Reshaping a nanobody against a MoaD/ThiS family protein

The starting design is a nanobody that sits against a strand and the neighbouring helices of its target, a MoaD/ThiS family protein from Thermoprotei. All structures here are models, and every gain, loss or tie is a computed estimate rather than a measurement.

Target: MRFCAELLGNLGRSTGGEVCVELEECVEVAEVVGRVLRALGIPLDPEELLVTGEEGEPLPAKVTTCQVGRVRIVRLYRGG

Starting nanobody: QVQLVESGGGLVQAGGSLRLSCAASGATSNIHAMTWFRQAPGKEREFVAAVTIGDGTTTYLPSVKGRFTISRDNAKNTVYLQMSSLKPEDTAVYYCGGGNVLSARDDSDVDYWGQGTQVTVSS

Computed backbone of the complex, before any changes:
């Protein structure tokens, strides 16, 4: 099964805006996002990111790739 | 546009070695993984090996693990498949693929294809 992450803002600029992963089983979205960041060489911790559904909706904390096939990733900035 | 060009194929006796190359050129910013596939006569194209560009992670078809090594040069536009201990069942056309799908295993996961290079292993 394929899971895709749309990277918004500055994250999208250097990556072409989207990265997908071919998965053999259901995986927690938080885990797959970590794999994507490492594969892209992005040195951000999960606490520095907001991960949402395609329309920006919040997702359950333990949501899996069998429940959602696509997410959006935005970097959280401290103090703005 | 992205272009992928394979080279290094040929005829080799069983037990021998070959090194395949895949040179990527053009607008490669969307390529996050480079993958080798192969297609033997009468069979479907199958995944052989992949490398993730950002962190260098490699994966292999189990039947070639330990015999084949995927790598890339430091210039970042060429990947290699070092094939050792070749067997007649390794005879196939080998294709280089690239795209934004990590852990690509199917044709549909590949955005860009090379033209293929023939590898023939004689007994």
């Amino acid at each position: 099964m394929r899971f895709c992450a749309e990277l918004l803002g500055n994250l999208g600029r250097s990556t072409g805006g989207e990265v997908c992963v071919e998965l053999e089983e259901c995986v927690e979205v938080a885990e797959v996002v970590g794999r994507v960041l490492r594969a892209l060489g992005i040195p951000l911790d999960p606490e520095e990111l907001l991960v949402t559904g395609e329309e920006g909706e919040p997702l359950p904390a333990k949501v899996t790739t069998c429940q959602v096939g696509r997410v959006r990733i935005v970097r959280l900035y401290r103090g703005g | 546009q992205v272009q992928l060009v394979e080279s290094g194929g040929g005829l080799v006796q069983a037990g021998g070695s070959l090194r395949l190359s895949c040179a990527a050129s053009g607008a490669t910013s969307n390529i996050h993984a480079m993958t080798w596939f192969r297609q033997a006569p009468g069979k479907e194209r199958e995944f052989v090996a992949a490398v993730t560009i950002g962190d260098g992670t490699t994966t292999y078809l189990p039947s070639v693990k330990g015999r084949f090594t995927i790598s890339r040069d430091n210039a970042k536009n060429t990947v290699y498949l070092q094939m050792s201990s070749l067997k007649p069942e390794d005879t196939a056309v080998y294709y280089c693929g690239g795209g934004n799908v990590l852990s690509a295993r199917d044709d549909s996961d590949v955005d860009y294809w090379g033209q293929g290079t023939q590898v023939t292993v004689s007994s």

Numbering runs sequentially along each chain, without an antibody scheme. The nanobody's CDR3 follows the target strand from Glu18 to Glu22, with Asn100 and Leu102 making backbone hydrogen bonds to it, while Ser108 and Asp109 hold the target's Arg2. His32 in CDR1 rests against target residues Thr15, Val19 and Leu40, and CDR2 covers the helical Arg38 and Ala39.

Every substitution is in the nanobody, and each trial is made from and compared with the best design so far, called the reference.

Q: What does S29Q do in CDR1?

A: Predicted affinity is about the same, and the reference stays. Ser29 only grazes the target's Ser14 and Thr15. Glutamine also reaches Gly16, but just as lightly.

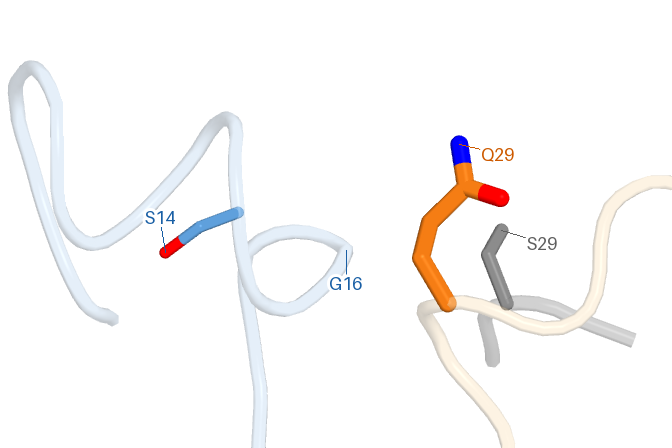
S29Q near target Ser14 and Gly16, with the old side chain gray, the new one orange and target residues blue. These views use one predicted model apiece and draw its polar contacts as dashes; only those that persist from model to model count as bonds in the text.

Q: How does D106K fare in CDR3?

A: It is predicted to bind better and becomes the reference. Asp106 has no lasting contact with the target, whereas lysine forms a salt bridge with Glu22. A positive charge plausibly suits this acidic end of the strand.

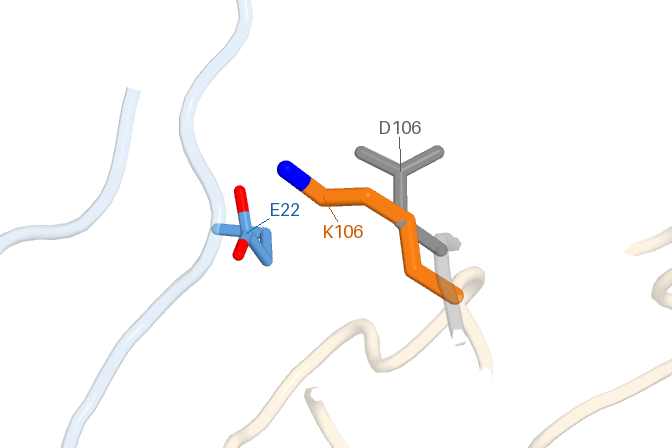
D106K with target Glu22.

Q: What happens with N100D?

A: It is computed to be strongly unfavorable and is dropped. Asn100 hydrogen-bonds to the backbone of the target's Glu18 and Cys20, but with aspartate the model finds no reliable placement. Losing the amide donor and putting a negative charge near Glu18 are likely reasons.

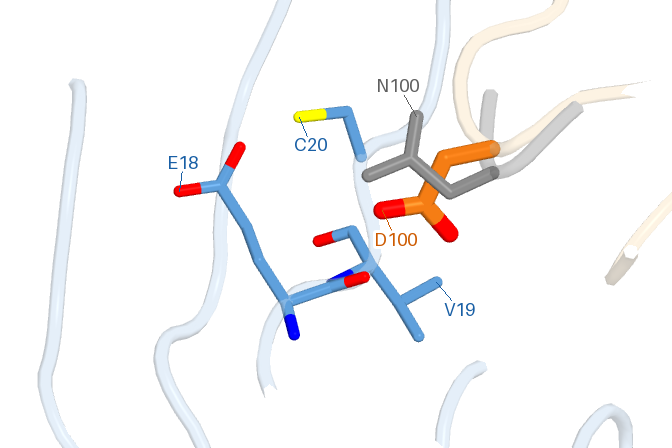
N100D laid onto the earlier design's pose, with target Glu18, Val19 and Cys20.

Q: And N100R, at the same position?

A: Predicted affinity increases, making this the reference. Arginine keeps the backbone bond to the target's Cys20, lies along Glu18 and Cys20, and forms a salt bridge with Glu18. In CDR1, Asn30 now meets Gly16 and His32 bonds to the Glu18 backbone. These gains apparently outweigh a few losses, including Lys106's salt bridge.

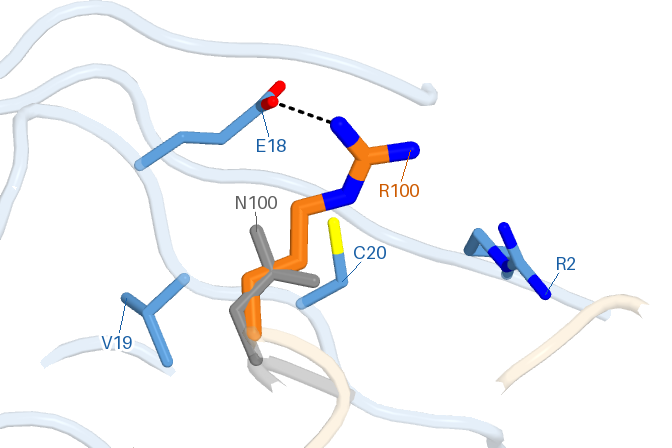
N100R with target Arg2, Glu18, Val19 and Cys20.

Q: What about S29R+H32T in CDR1?

A: The pair comes out behind in the prediction and is not kept. His32 bonds to the backbone of the target's Thr15 and Glu18 and fits against Val19 and Leu40, which the shorter threonine only brushes. Arg29 makes little contact, and Arg100 trades its salt bridge for bonds to the target backbone. Losing histidine is a plausible cause, though the substitutions are not separated.

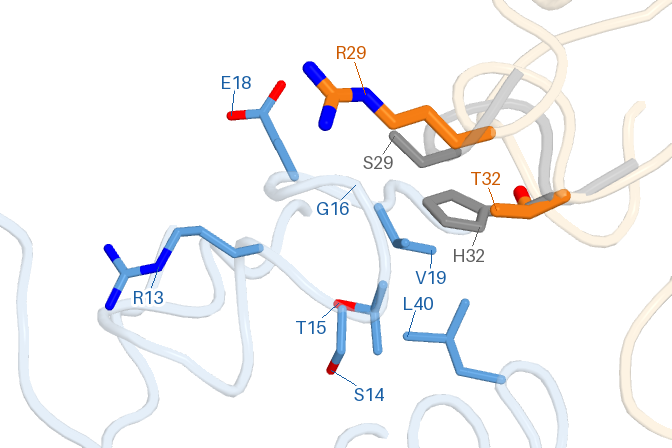
S29R+H32T with target Arg13 through Gly16, Glu18, Val19 and Leu40.

Q: What does H32M do alone?

A: It is predicted to bind far worse, with no dependable model of the complex, and is discarded. Methionine could offer a nonpolar surface to the target's Val19 and Leu40, but it cannot reproduce the ring's hydrogen bonds. The site seems to need both shape and polarity.

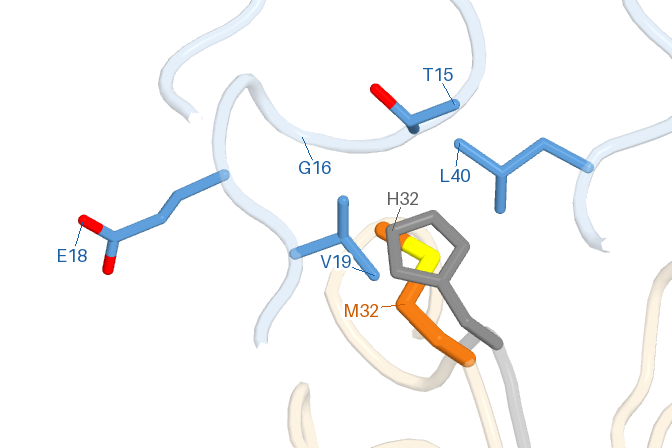
H32M with target Thr15, Gly16, Glu18, Val19 and Leu40.

Q: How does V101F+S103D fare in CDR3?

A: It comes out ahead in the prediction and becomes the reference. Val101 touches the target's Cys20, while phenylalanine spreads over Arg2, Cys20, Val21 and Glu22. Asp103 bonds to the backbone of Glu22, a residue serine only skims. Lys106 also regains its salt bridge, and Leu102 reaches Val36. Either substitution, or both, could be responsible.

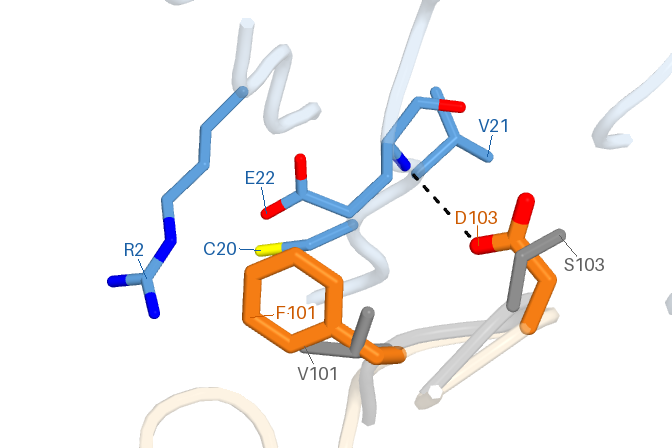
V101F+S103D with target Arg2, Cys20, Val21 and Glu22.

Q: What follows from D55Q in CDR2?

A: Predicted affinity decreases, so Asp55 stays. Glutamine keeps the backbone bond and contact with the target's Ala39, and even adds contact with Arg38. The contacts do not explain the decline, though aspartate's charge may be useful near that arginine.

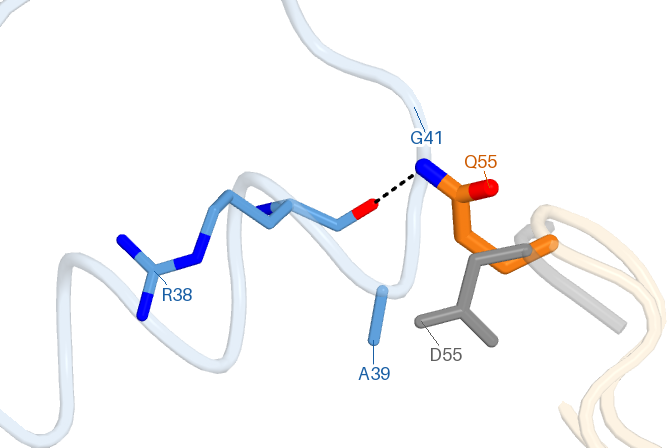
D55Q with target Arg38, Ala39 and Gly41.

Q: What is the effect of R100N+S108R?

A: The combination is predicted to be very damaging and is set aside. No trustworthy pose emerges. It removes the salt bridge to the target's Glu18 and replaces Ser108, which hydrogen-bonds to Arg2, with a bulky residue of Arg2's own charge. Earlier designs dock with Asn100, so Arg108 is suspect, but it is not tested alone.

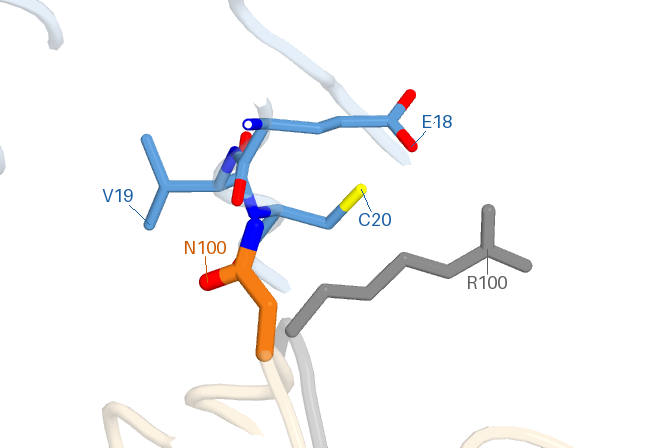
R100N laid onto the earlier design's pose, with target Glu18, Val19 and Cys20.

Q: Where does D103W lead?

A: It is predicted to bind worse, and the reference holds. Tryptophan leans against the target's Val21 but gives up aspartate's bond to the Glu22 backbone. A small polar group seems to suit this strand edge better than a large ring.

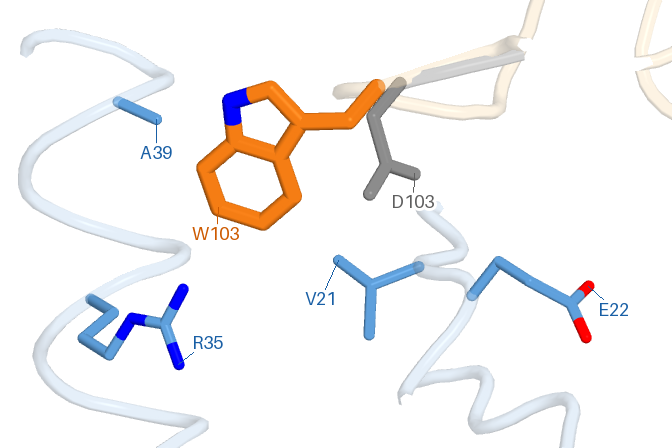
D103W with target Val21, Glu22, Arg35 and Ala39.

Q: What about T52K in CDR2?

A: It is computed to be unfavorable and is dropped. Threonine and lysine both make only faint contact with the target's Ala39, so the contacts offer no explanation.

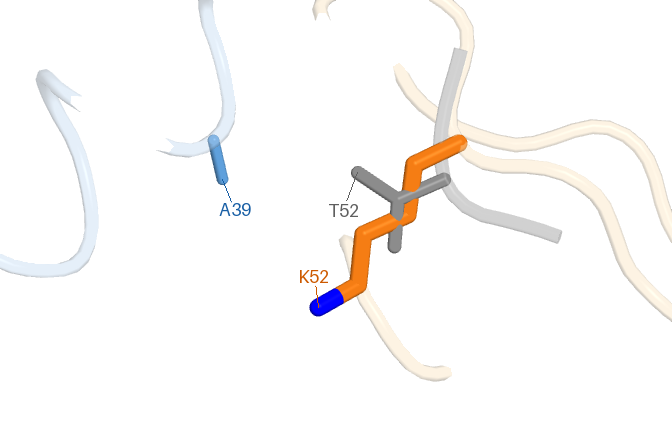
T52K with target Ala39.

Q: How does S29Q behave in the current reference?

A: It is predicted to be tolerated, with no real change, and Ser29 stays. Glutamine settles against the target's Thr15, where serine only grazes the surface. Elsewhere, Asp103 loses its bond to Glu22.

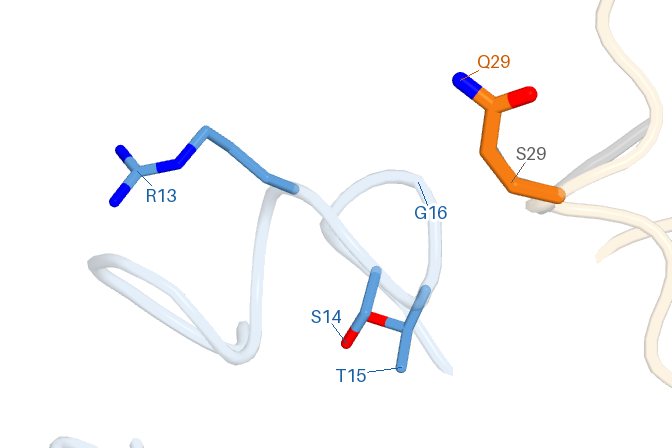
S29Q with target Arg13, Ser14, Thr15 and Gly16.

Q: What does S29G+D109Q do?

A: It falls far behind in the prediction and is not kept. The model cannot place it with confidence. Glutamine relieves a like-charge approach to the target's Glu22 but cannot form Asp109's salt bridge with Arg2, and glycine may loosen CDR1. The salt bridge looks the larger loss, though the pair cannot prove it.

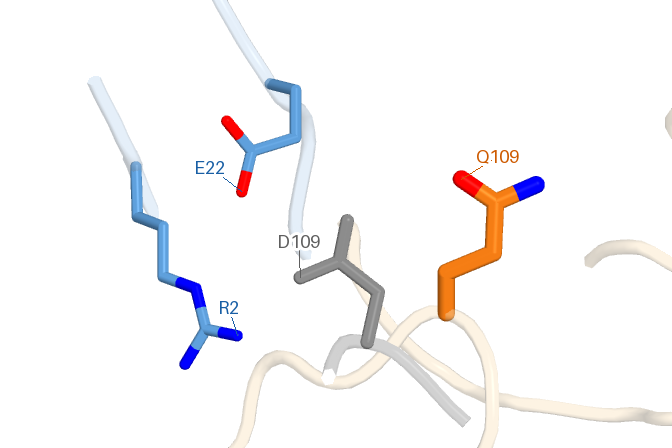
D109Q laid onto the earlier design's pose, with target Arg2 and Glu22.

Q: And F101I+S108R?

A: Predicted affinity decreases sharply, leaving the reference in place. Of phenylalanine's target contacts, isoleucine keeps only Arg2. Arg108 loses serine's hydrogen bonds to that residue, and both Asp103 and Lys106 let go of Glu22. Repulsion between the arginines may contribute, but again Arg108 has a companion substitution.

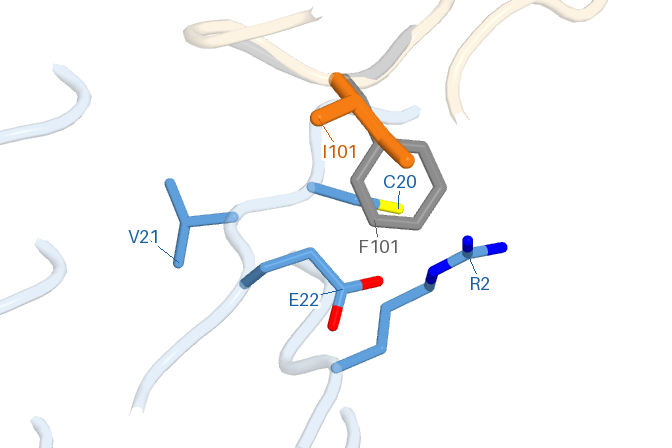
F101I with target Arg2, Cys20, Val21 and Glu22.

Q: What happens with L102V in CDR3?

A: It is predicted to be advantageous and is carried forward. Valine gives up leucine's contacts with the target's Val19 and Val36 but keeps Val21, Ala39 and the backbone bond to Cys20. Gly54 regains a backbone bond to Ala39, and Asp103 meets Val21. The smaller, strand-favoring side chain may let the neighbouring residues seat better.

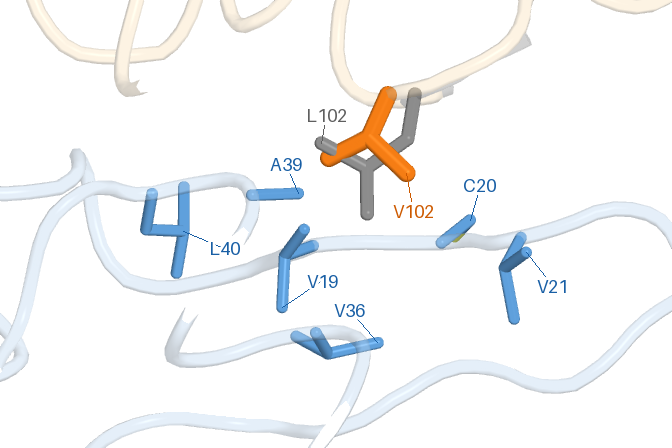
L102V with target Val19, Cys20, Val21, Val36, Ala39 and Leu40.

Q: How does D55L fare?

A: It is predicted to bind worse and is discarded. Leucine touches the target's Arg38 but loses aspartate's hold on Ala39, and Thr52 and Gly54 lose theirs too. Like glutamine, it is longer or bulkier than aspartate and uncharged, which suggests that a short acidic residue suits this turn.

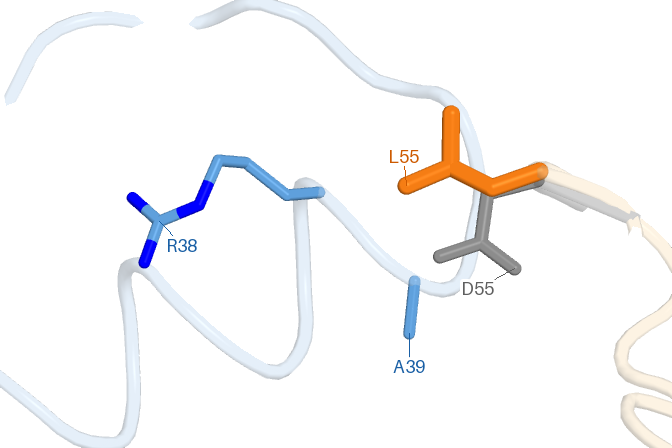
D55L with target Arg38 and Ala39.

Q: What comes of F101V+D103N?

A: The pair is computed to be favorable and becomes the reference. Valine still contacts the target's Arg2 and Cys20, so the aromatic ring is evidently dispensable. Both positions lose touch with Val21, but asparagine keeps the bond to the Glu22 backbone. Removing a negative charge beside Glu22 may help, although neither substitution is isolated.

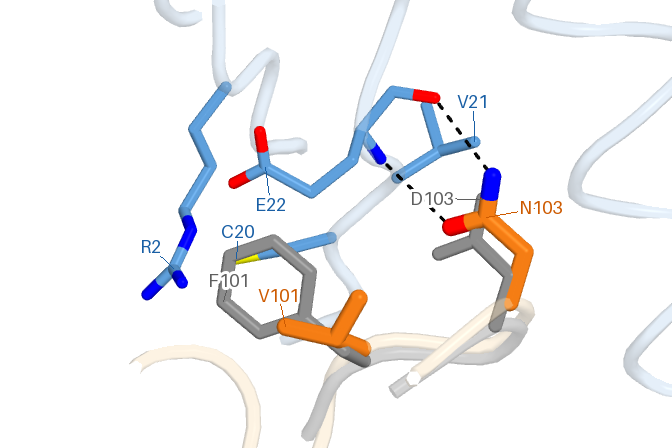
F101V+D103N with target Arg2, Cys20, Val21 and Glu22.

Q: What does N103S do?

A: It is predicted to bind much worse, so Asn103 stays. Serine, the starting residue, makes no consistent target contact and is probably too short to bond to the Glu22 backbone. Lys106's salt bridge with Glu22 disappears as well.

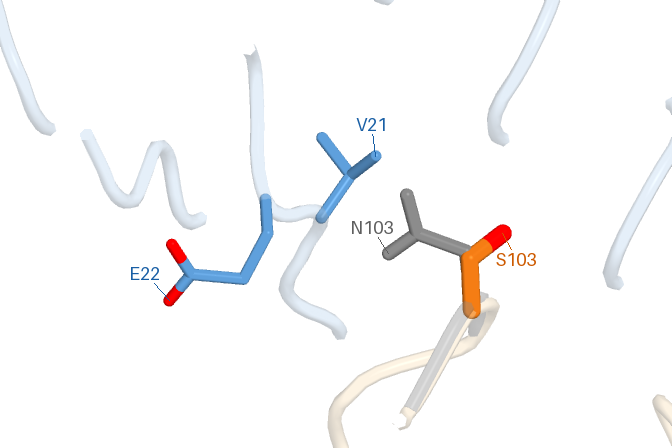
N103S with target Val21 and Glu22.

Q: What is the effect of H32Q+T52V?

A: It comes out behind in the prediction and is not kept. Glutamine retains histidine's links to the target's Glu18, Val19 and Leu40 but loses Thr15, while Val52 touches Ala39 as threonine does. CDR3 also sheds contacts with Cys20, Val21 and Glu22. The result fits a preference for His32, though Val52 may share the blame.

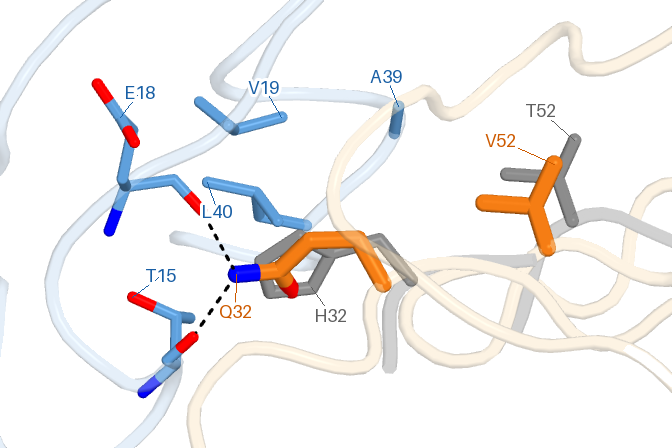
H32Q+T52V with target Thr15, Glu18, Val19, Ala39 and Leu40.

The best design overall is the reference produced by F101V+D103N. Relative to the start it carries N100R+L102V+S103N+D106K, all in CDR3. It is predicted to bind far better, with a confidently modelled interface.

Final nanobody: QVQLVESGGGLVQAGGSLRLSCAASGATSNIHAMTWFRQAPGKEREFVAAVTIGDGTTTYLPSVKGRFTISRDNAKNTVYLQMSSLKPEDTAVYYCGGGRVVNARKDSDVDYWGQGTQVTVSS

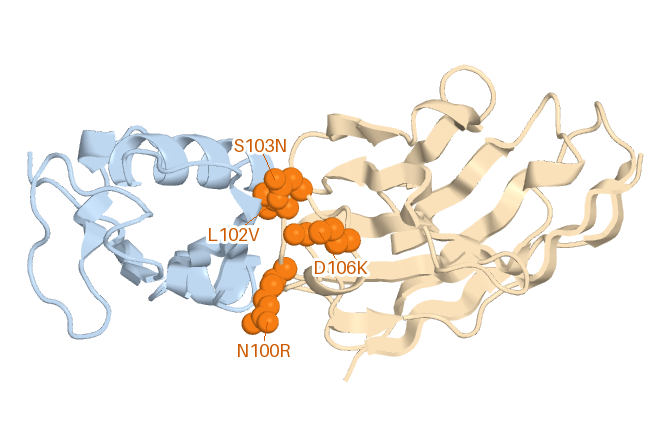
The final complex, with the target pale blue, the nanobody pale orange and side chains that differ from the start as orange spheres.

For this target, the predictions favor a CDR3 that pairs with the exposed strand through backbone bonds to Cys20 and complements the charges around it. On the nanobody, that means Arg100 facing Glu18, Lys106 facing Glu22, and Ser108 and Asp109 facing Arg2. Compact valines serve at 101 and 102, and position 103 prefers a side chain that can bond to the Glu22 backbone, with asparagine in the best design.

Outside CDR3, the predictions favor His32, which combines hydrogen bonding with nonpolar contact, and Thr52 and Asp55 beside the target's Ala39. Position 29 accepts serine or glutamine. They argue against an acid at 100, serine or tryptophan at 103, lysine at 52, glutamine or leucine at 55, and replacing His32. On the weaker evidence of paired substitutions, they also discourage arginine at 108 and removing the charge at 109.